# Substitutions in a nanobody against FabZ

The starting design is a nanobody (VHH) modelled against the fatty acid synthesis enzyme beta-hydroxyacyl-(acyl-carrier-protein) dehydratase, FabZ. Its CDR3 reaches across a largely hydrophobic patch, while its framework leans against a neighbouring helix.

Target sequence: MQLEYFQMVDRITDLDVGKRTITVESQVPETSTVFEGHFPGYPLMPGVLLTETMAQTSGWLLIALLKFERMPFLASVKEAKMRDFVKPGELLTINASLVHDGSGFAVTDANVRIGGKLKCNATLTFRHTPFPHPDLRVHMEAMAKRIGFPEQAIAHD

Starting nanobody: EVQLVESGGGLVQPGGSLRLSCAASGRTFRNYEIGWFRQAPGKGRELVASISTGRGTTYYPDSVEGRFTISRDNAKRMVYLQMNSLRAEDTAVYYCAALVYLPFFSFSLYWGQGTQVTVSS

Computed backbone of the complex, before any changes:
Amino acid sequence: MQLEYFQMVDRITDLDVGKRTITVESQVPETSTVFEGHFPGYPLMPGVLLTETMAQTSGWLLIALLKFERMPFLASVKEAKMRDFVKPGELLTINASLVHDGSGFAVTDANVRIGGKLKCNATLTFRHTPFPHPDLRVHMEAMAKRIGFPEQAIAHD
Amino acid sequence: EVQLVESGGGLVQPGGSLRLSCAASGRTFRNYEIGWFRQAPGKGRELVASISTGRGTTYYPDSVEGRFTISRDNAKRMVYLQMNSLRAEDTAVYYCAALVYLPFFSFSLYWGQGTQVTVSS
């Protein structure tokens, strides 16, 4: 993860299009300018960045289900619950599942776990838009390959 | 606004080497995820290397892995593509592209103008 740069997803460990689920693994950095301010002497992942992590994980699931034909963007977050602290150096497992699919929108449930222990969860609503530029789709497909998307998930029609 | 300028393209024989450079403008170059793409005549753009934000994790497709190396120098705002063992199939216009992560699964995308690489005997 690069917290200052909103790069929150390191690697996809599982993507199941049939079950409409995704699992992501991300390494919290040992040091970050974020931890210098949040909090001096007691560094913790900010809740807003954990929410962003769940949003990006959900976004990668949704774009795979949309076959890269439309781009999901986060419209709302509901019932975000920060249940325990997340510290520097910890390895996150992030799960997301499609809960509800509608015309031009989707709802996901997502959670963050460390060693199987639940740290936070949220319900997220996305709206689907056309790609603003076909070159963005090409770059998004390249990013997907870098984080471990299976080739068949990108090339599915 | 981000501006990208590629250089280092040219004519090279099969088996030869070439180094492409991408000069980037912008306030926080470290925020950019950089990709090198190529486009042969009549084909779509194809990724040939990418490097993530910060110190940079790399990715290569199978077609170039072991032959191409991407690197970045954040202090100089430069990204490089070292191309070795070049083949005729590598003939294309090579583009540098920058992607900036934004919150809420959003992105800003910038492209360079391209530099021609021609591999022929």

Numbering is sequential along each chain, with no antibody scheme. Nanobody F105 sits among target Q56, G59, W60, I63, M71, P72 and M140. Nanobody F37, L47, L99, L109 and W111 line the target helix around D135 to M143, and CDR1 rests against target Y5.

All structures and binding effects here are computed, not measured. Each trial changes the baseline, meaning the best design up to that point, and is compared with it.

## Trial 1: E33I + T57W

Nanobody E33, in CDR1, lies against target M143 and forms a salt bridge with R146. T57, in CDR2, only grazes that arginine.

The pair is predicted to destabilize the complex severely and is dropped. The model finds no reliable pose. Losing the charge pair could be responsible, as could crowding by tryptophan.

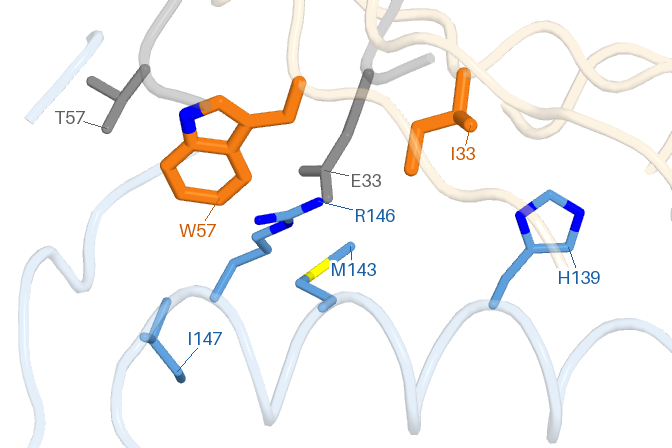
E33I + T57W near target M143 and R146, with old side chains gray, new ones orange and target residues blue. Throughout, dashed lines are the polar contacts of just the one model drawn; some don't hold up in repeat predictions, and the text doesn't count them.

## Trial 2: Y101A + L109M

Both positions are in CDR3. Y101 contacts target F6, Q7 and M143 and hydrogen bonds to R146, while L109 rests on D135, L136 and H139.

Predicted binding is essentially unchanged, so the baseline stays. Methionine keeps leucine's partners, alanine merely brushes target Y5 and F6, and nanobody W111 loses its hydrogen bond to D135. The tyrosine may be dispensable, unless methionine masks its loss.

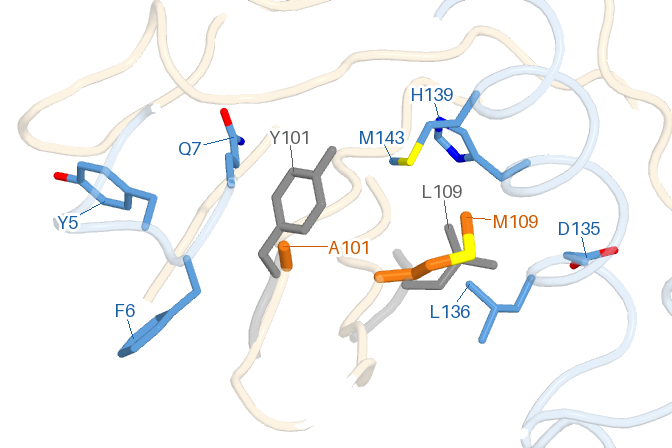
Y101A + L109M with target F6, Q7, D135, L136, H139 and M143.

## Trial 3: Y32L + T53G

Y32, in CDR1, has no consistent contact with the target. T53, in CDR2, lightly touches target Q2, Y5 and Q7.

This variant is a better predicted binder and becomes the baseline. L32 also stays off the target, and G53 just reaches Q2. Nanobody T28 now meets target Y5, while W111 loses its hydrogen bond to D135. The smaller residues may let the loops settle differently, but neither can be credited individually.

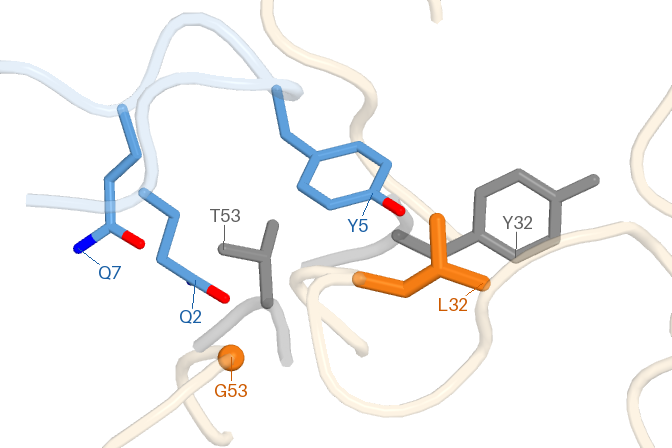
Y32L + T53G near target Q2, Y5 and Q7.

## Trial 4: R30Y + G54S

In the new baseline, R30 in CDR1 and G54 in CDR2 each skim target Q2.

By the model, the variant is about as likely to bind as the baseline, and it is not kept. Y30 lies against target Y5 and S54 against Q2, so extra contact at this edge apparently adds little.

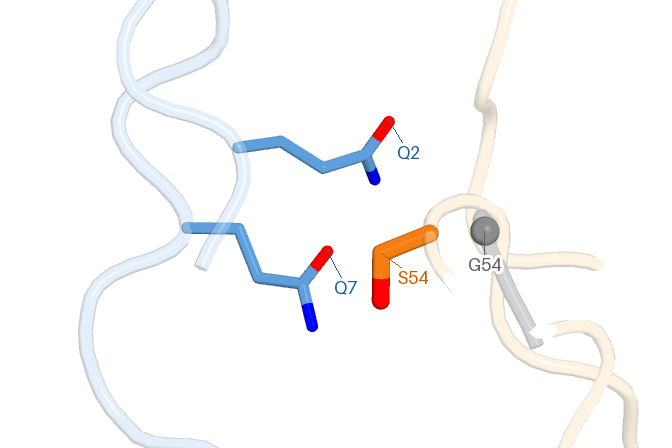
G54S beside target Q2 and Q7.

## Trial 5: T28V + I51W

T28, in CDR1, touches target Y5 and hydrogen bonds to it. I51, in CDR2, has only marginal contact with target R146.

The result is a poorer predicted binder, and the baseline stands. Valine keeps the Y5 contact but has no hydroxyl for the bond. W51 remains marginal, and nanobody R55 picks up target D10. The missing bond or the bulky tryptophan could explain the decline.

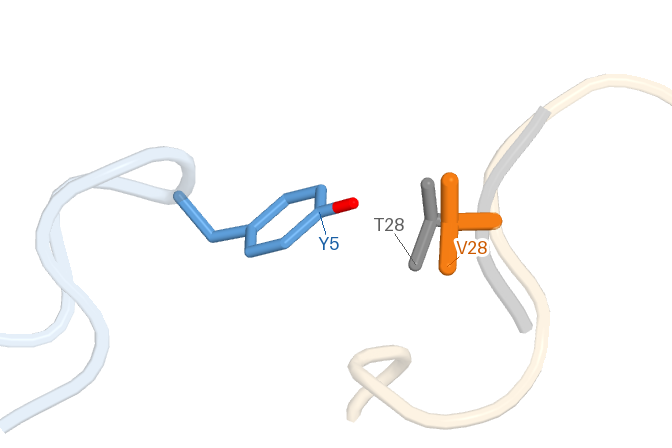
T28V next to target Y5.

## Trial 6: F107W + L109E

In CDR3, F107 nestles against the target methionines M71, M140 and M143. L109 currently contacts D135.

Together these are predicted to destabilize the complex, so neither is kept. W107 trades M71 for W60, and nanobody F105 also loses M71. E109 touches L136 and hydrogen bonds to its backbone. The larger ring may disturb the hydrophobic fit, and glutamate may be unwelcome near the acidic D135.

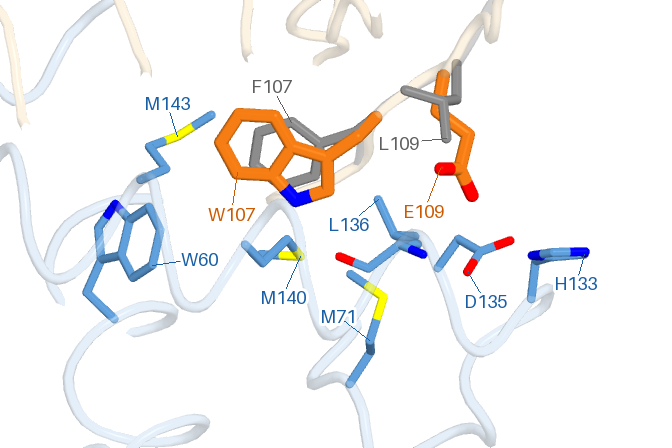
F107W + L109E with target W60, M71, D135, L136, M140 and M143.

## Trial 7: F104L

F104, in CDR3, sets its ring against target L74, on a strand, and hydrogen bonds to E52 through its backbone.

The model rates this variant much less likely to bind, and it is discarded. Leucine retains both interactions, so the contacts do not explain the drop.

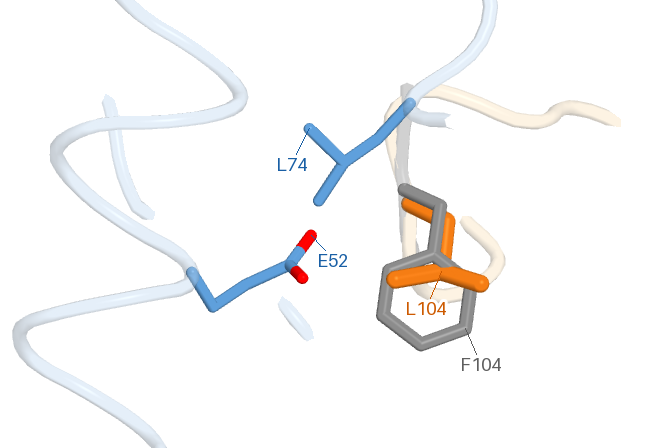
F104L beside target E52 and L74.

## Trial 8: G35A + Y101R

G35, in CDR1, is just within reach of target H139. Y101 lies against F6, Q7 and M143.

Predicted binding weakens, leaving the baseline in place. A35 hardly changes the H139 contact. R101 keeps tyrosine's partners but brings a positive charge close to target R146. Repulsion is a plausible cause, although the alanine may contribute.

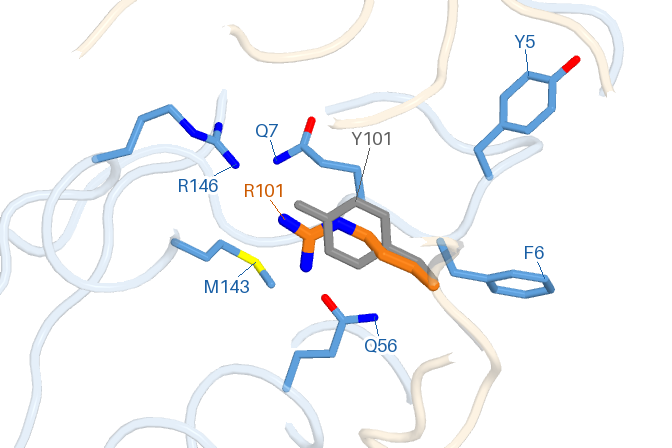
Y101R among target F6, Q7, M143 and R146.

## Trial 9: L109R

Here the CDR3 leucine beside target D135 changes alone, to arginine.

The substitution is predicted to destabilize the complex greatly and is not adopted. No dependable pose emerges on this baseline, so there are no contacts to explain why.

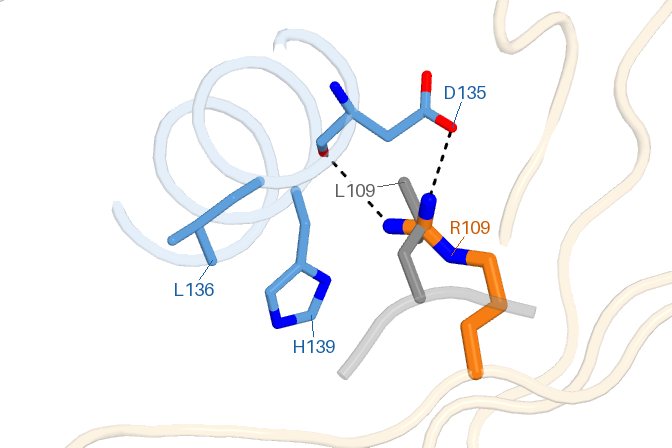
L109R near target D135, L136 and H139.

## Trial 10: T28Y + Y59Q

T28 has its hydrogen bond to target Y5. Y59, in CDR2, covers target A142, K145 and R146 and hydrogen bonds to K145.

This pair is less likely to bind, by the model, and is set aside. Both new residues keep their neighbours but lose the hydrogen bonds, while nanobody F107 gains contact with target L136. Both trials that replace T28 lose its bond and fare worse, which suggests that it matters, though neither isolates it.

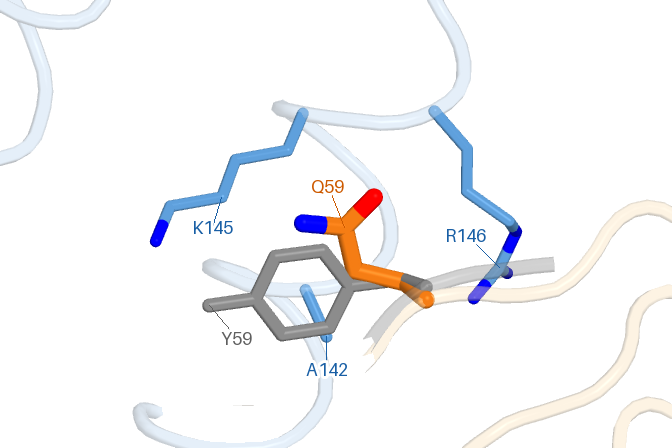
Y59Q against target A142, K145 and R146.

## Trial 11: Y101F + F104G

Within CDR3, Y101 contacts target F6, Q7 and M143. F104 touches L74 and has its backbone bond to E52.

The pair is predicted to stabilize the complex and becomes the baseline. F101 keeps the same partners without a hydroxyl. G104 retains the E52 bond and adds a backbone-to-backbone hydrogen bond with L74, while the backbone of nanobody N31 bonds to target Q7. Glycine may let the loop approach the strand in a way that phenylalanine and leucine do not, though F101 could share the credit.

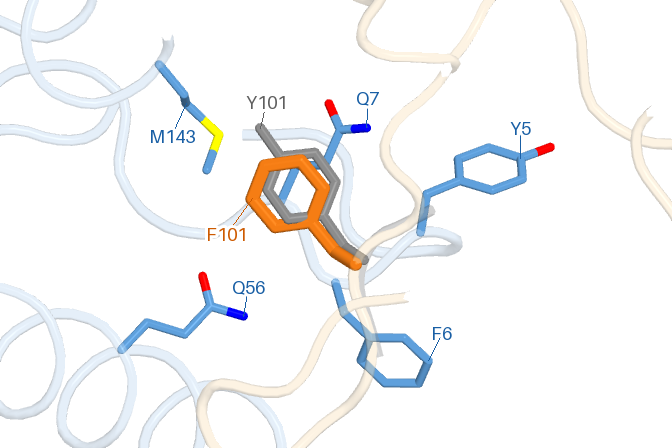
Y101F with target F6, Q7 and M143.

## Trial 12: L109R

Arginine is tried again at position 109, now alongside F101 and G104. In this baseline, the leucine contacts target D135, L136 and H139.

The variant is a far better predicted binder and takes over as the baseline. R109 extends along H133, D135, L136 and H139 and forms a salt bridge with D135. Nanobody E33 and S52 gain contact with R146, and F37 shifts from H139 to A142. The N31 bond to Q7 and the F107 contact with M143 disappear.

The charge pair probably drives the gain. Since the same substitution fared badly in trial 9, it seems to depend on a CDR3 arrangement set by F101, G104 or both.

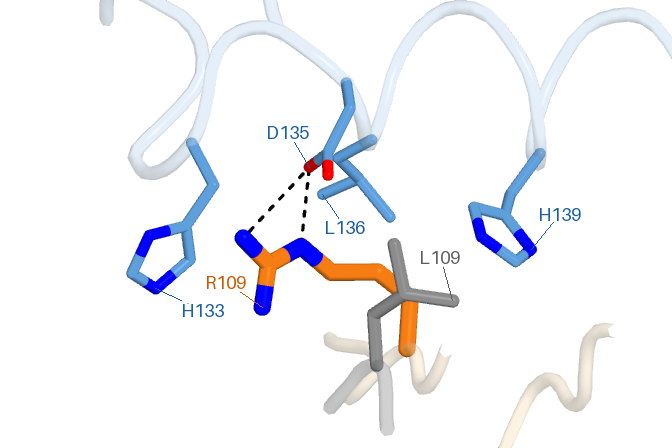
L109R with target H133, D135, L136 and H139.

## Trial 13: A97T

A97, at the base of CDR3, makes only faint contact with target H139.

Threonine makes binding far less likely, by the model, and alanine stays. The variant cannot be placed with confidence. A branched side chain may crowd the base of the loop.

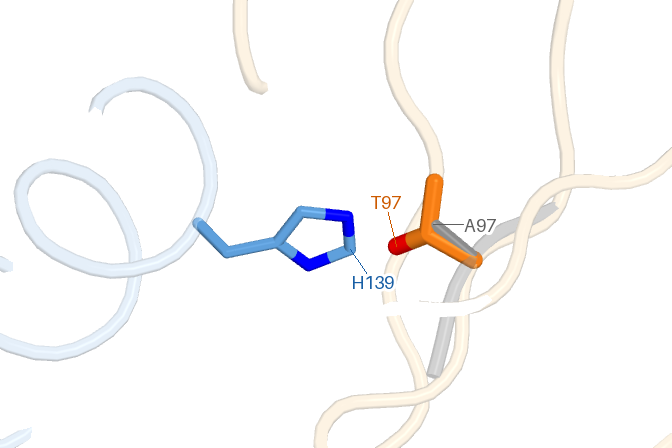
A97T laid onto the baseline's pose, near target H139.

## Trial 14: G54R

G54, in CDR2, now hydrogen bonds to target Q2 through its backbone.

This is a much poorer predicted binder and is not carried forward. R54 only brushes target Q2 and T31, the backbone bond is gone, and nanobody S52 loses R146. Serine appeared tolerable here on an earlier baseline, so arginine's size or charge may be what unsettles the loop.

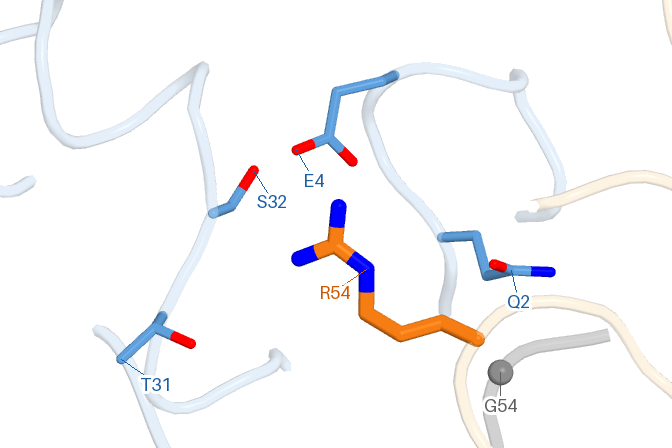
G54R near target Q2, E4, T31 and S32.

## Trial 15: Y110K

Y110, in CDR3, scarcely reaches target H139.

Lysine is predicted to destabilize the complex sharply, so the baseline holds. The model yields no trustworthy pose. With so little target contact, the tyrosine may instead be supporting the loop's shape.

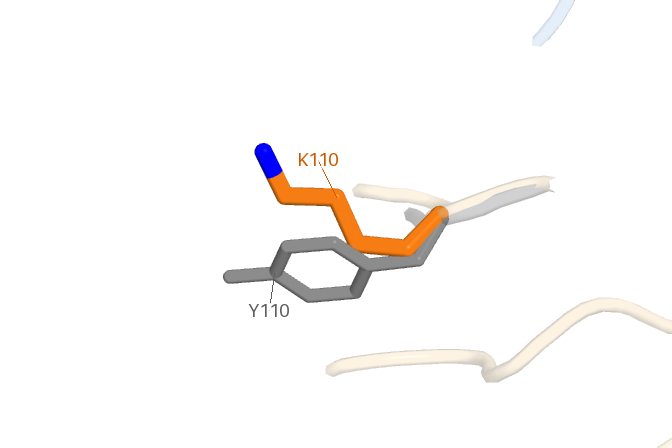
Y110K laid onto the baseline's pose, with no target residue close enough to be drawn.

## The best design and what FabZ wants

The best design comes from trial 12 and carries Y32L + T53G + Y101F + F104G + L109R. It is a far better predicted binder than the start, with a confidently modelled interface.

Final nanobody: EVQLVESGGGLVQPGGSLRLSCAASGRTFRNLEIGWFRQAPGKGRELVASISGGRGTTYYPDSVEGRFTISRDNAKRMVYLQMNSLRAEDTAVYYCAALVFLPGFSFSRYWGQGTQVTVSS

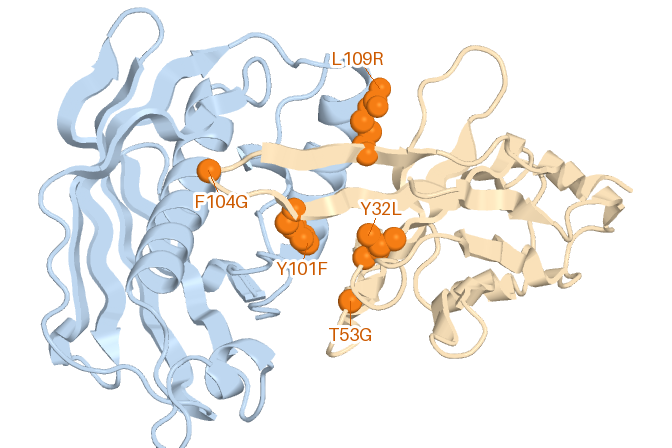
The whole final complex, with the target pale blue, the nanobody pale orange and side chains that differ from the start as orange spheres.

The predictions favor a hydrophobic CDR3 core. Nanobody F105, never varied here, sits against target W60, I63, M71 and M140. F107 covers M71 and M140, and an uncharged ring at 101 meets F6 and M143. Glycine at 104 appears to suit backbone pairing with target L74.

Around that core, they favor complementary charges: nanobody E33 opposite target R146, and R109 opposite D135, the latter seen only with F101 and G104 present. Nanobody F37, L47, Y59, L99 and W111 complete the contact along that helix.

The predictions argue against leucine at 104 and, less certainly, against like charges near target R146 or D135. They also favor keeping nanobody G54 and A97 small and retaining Y110, since even residues with little target contact can be costly to replace.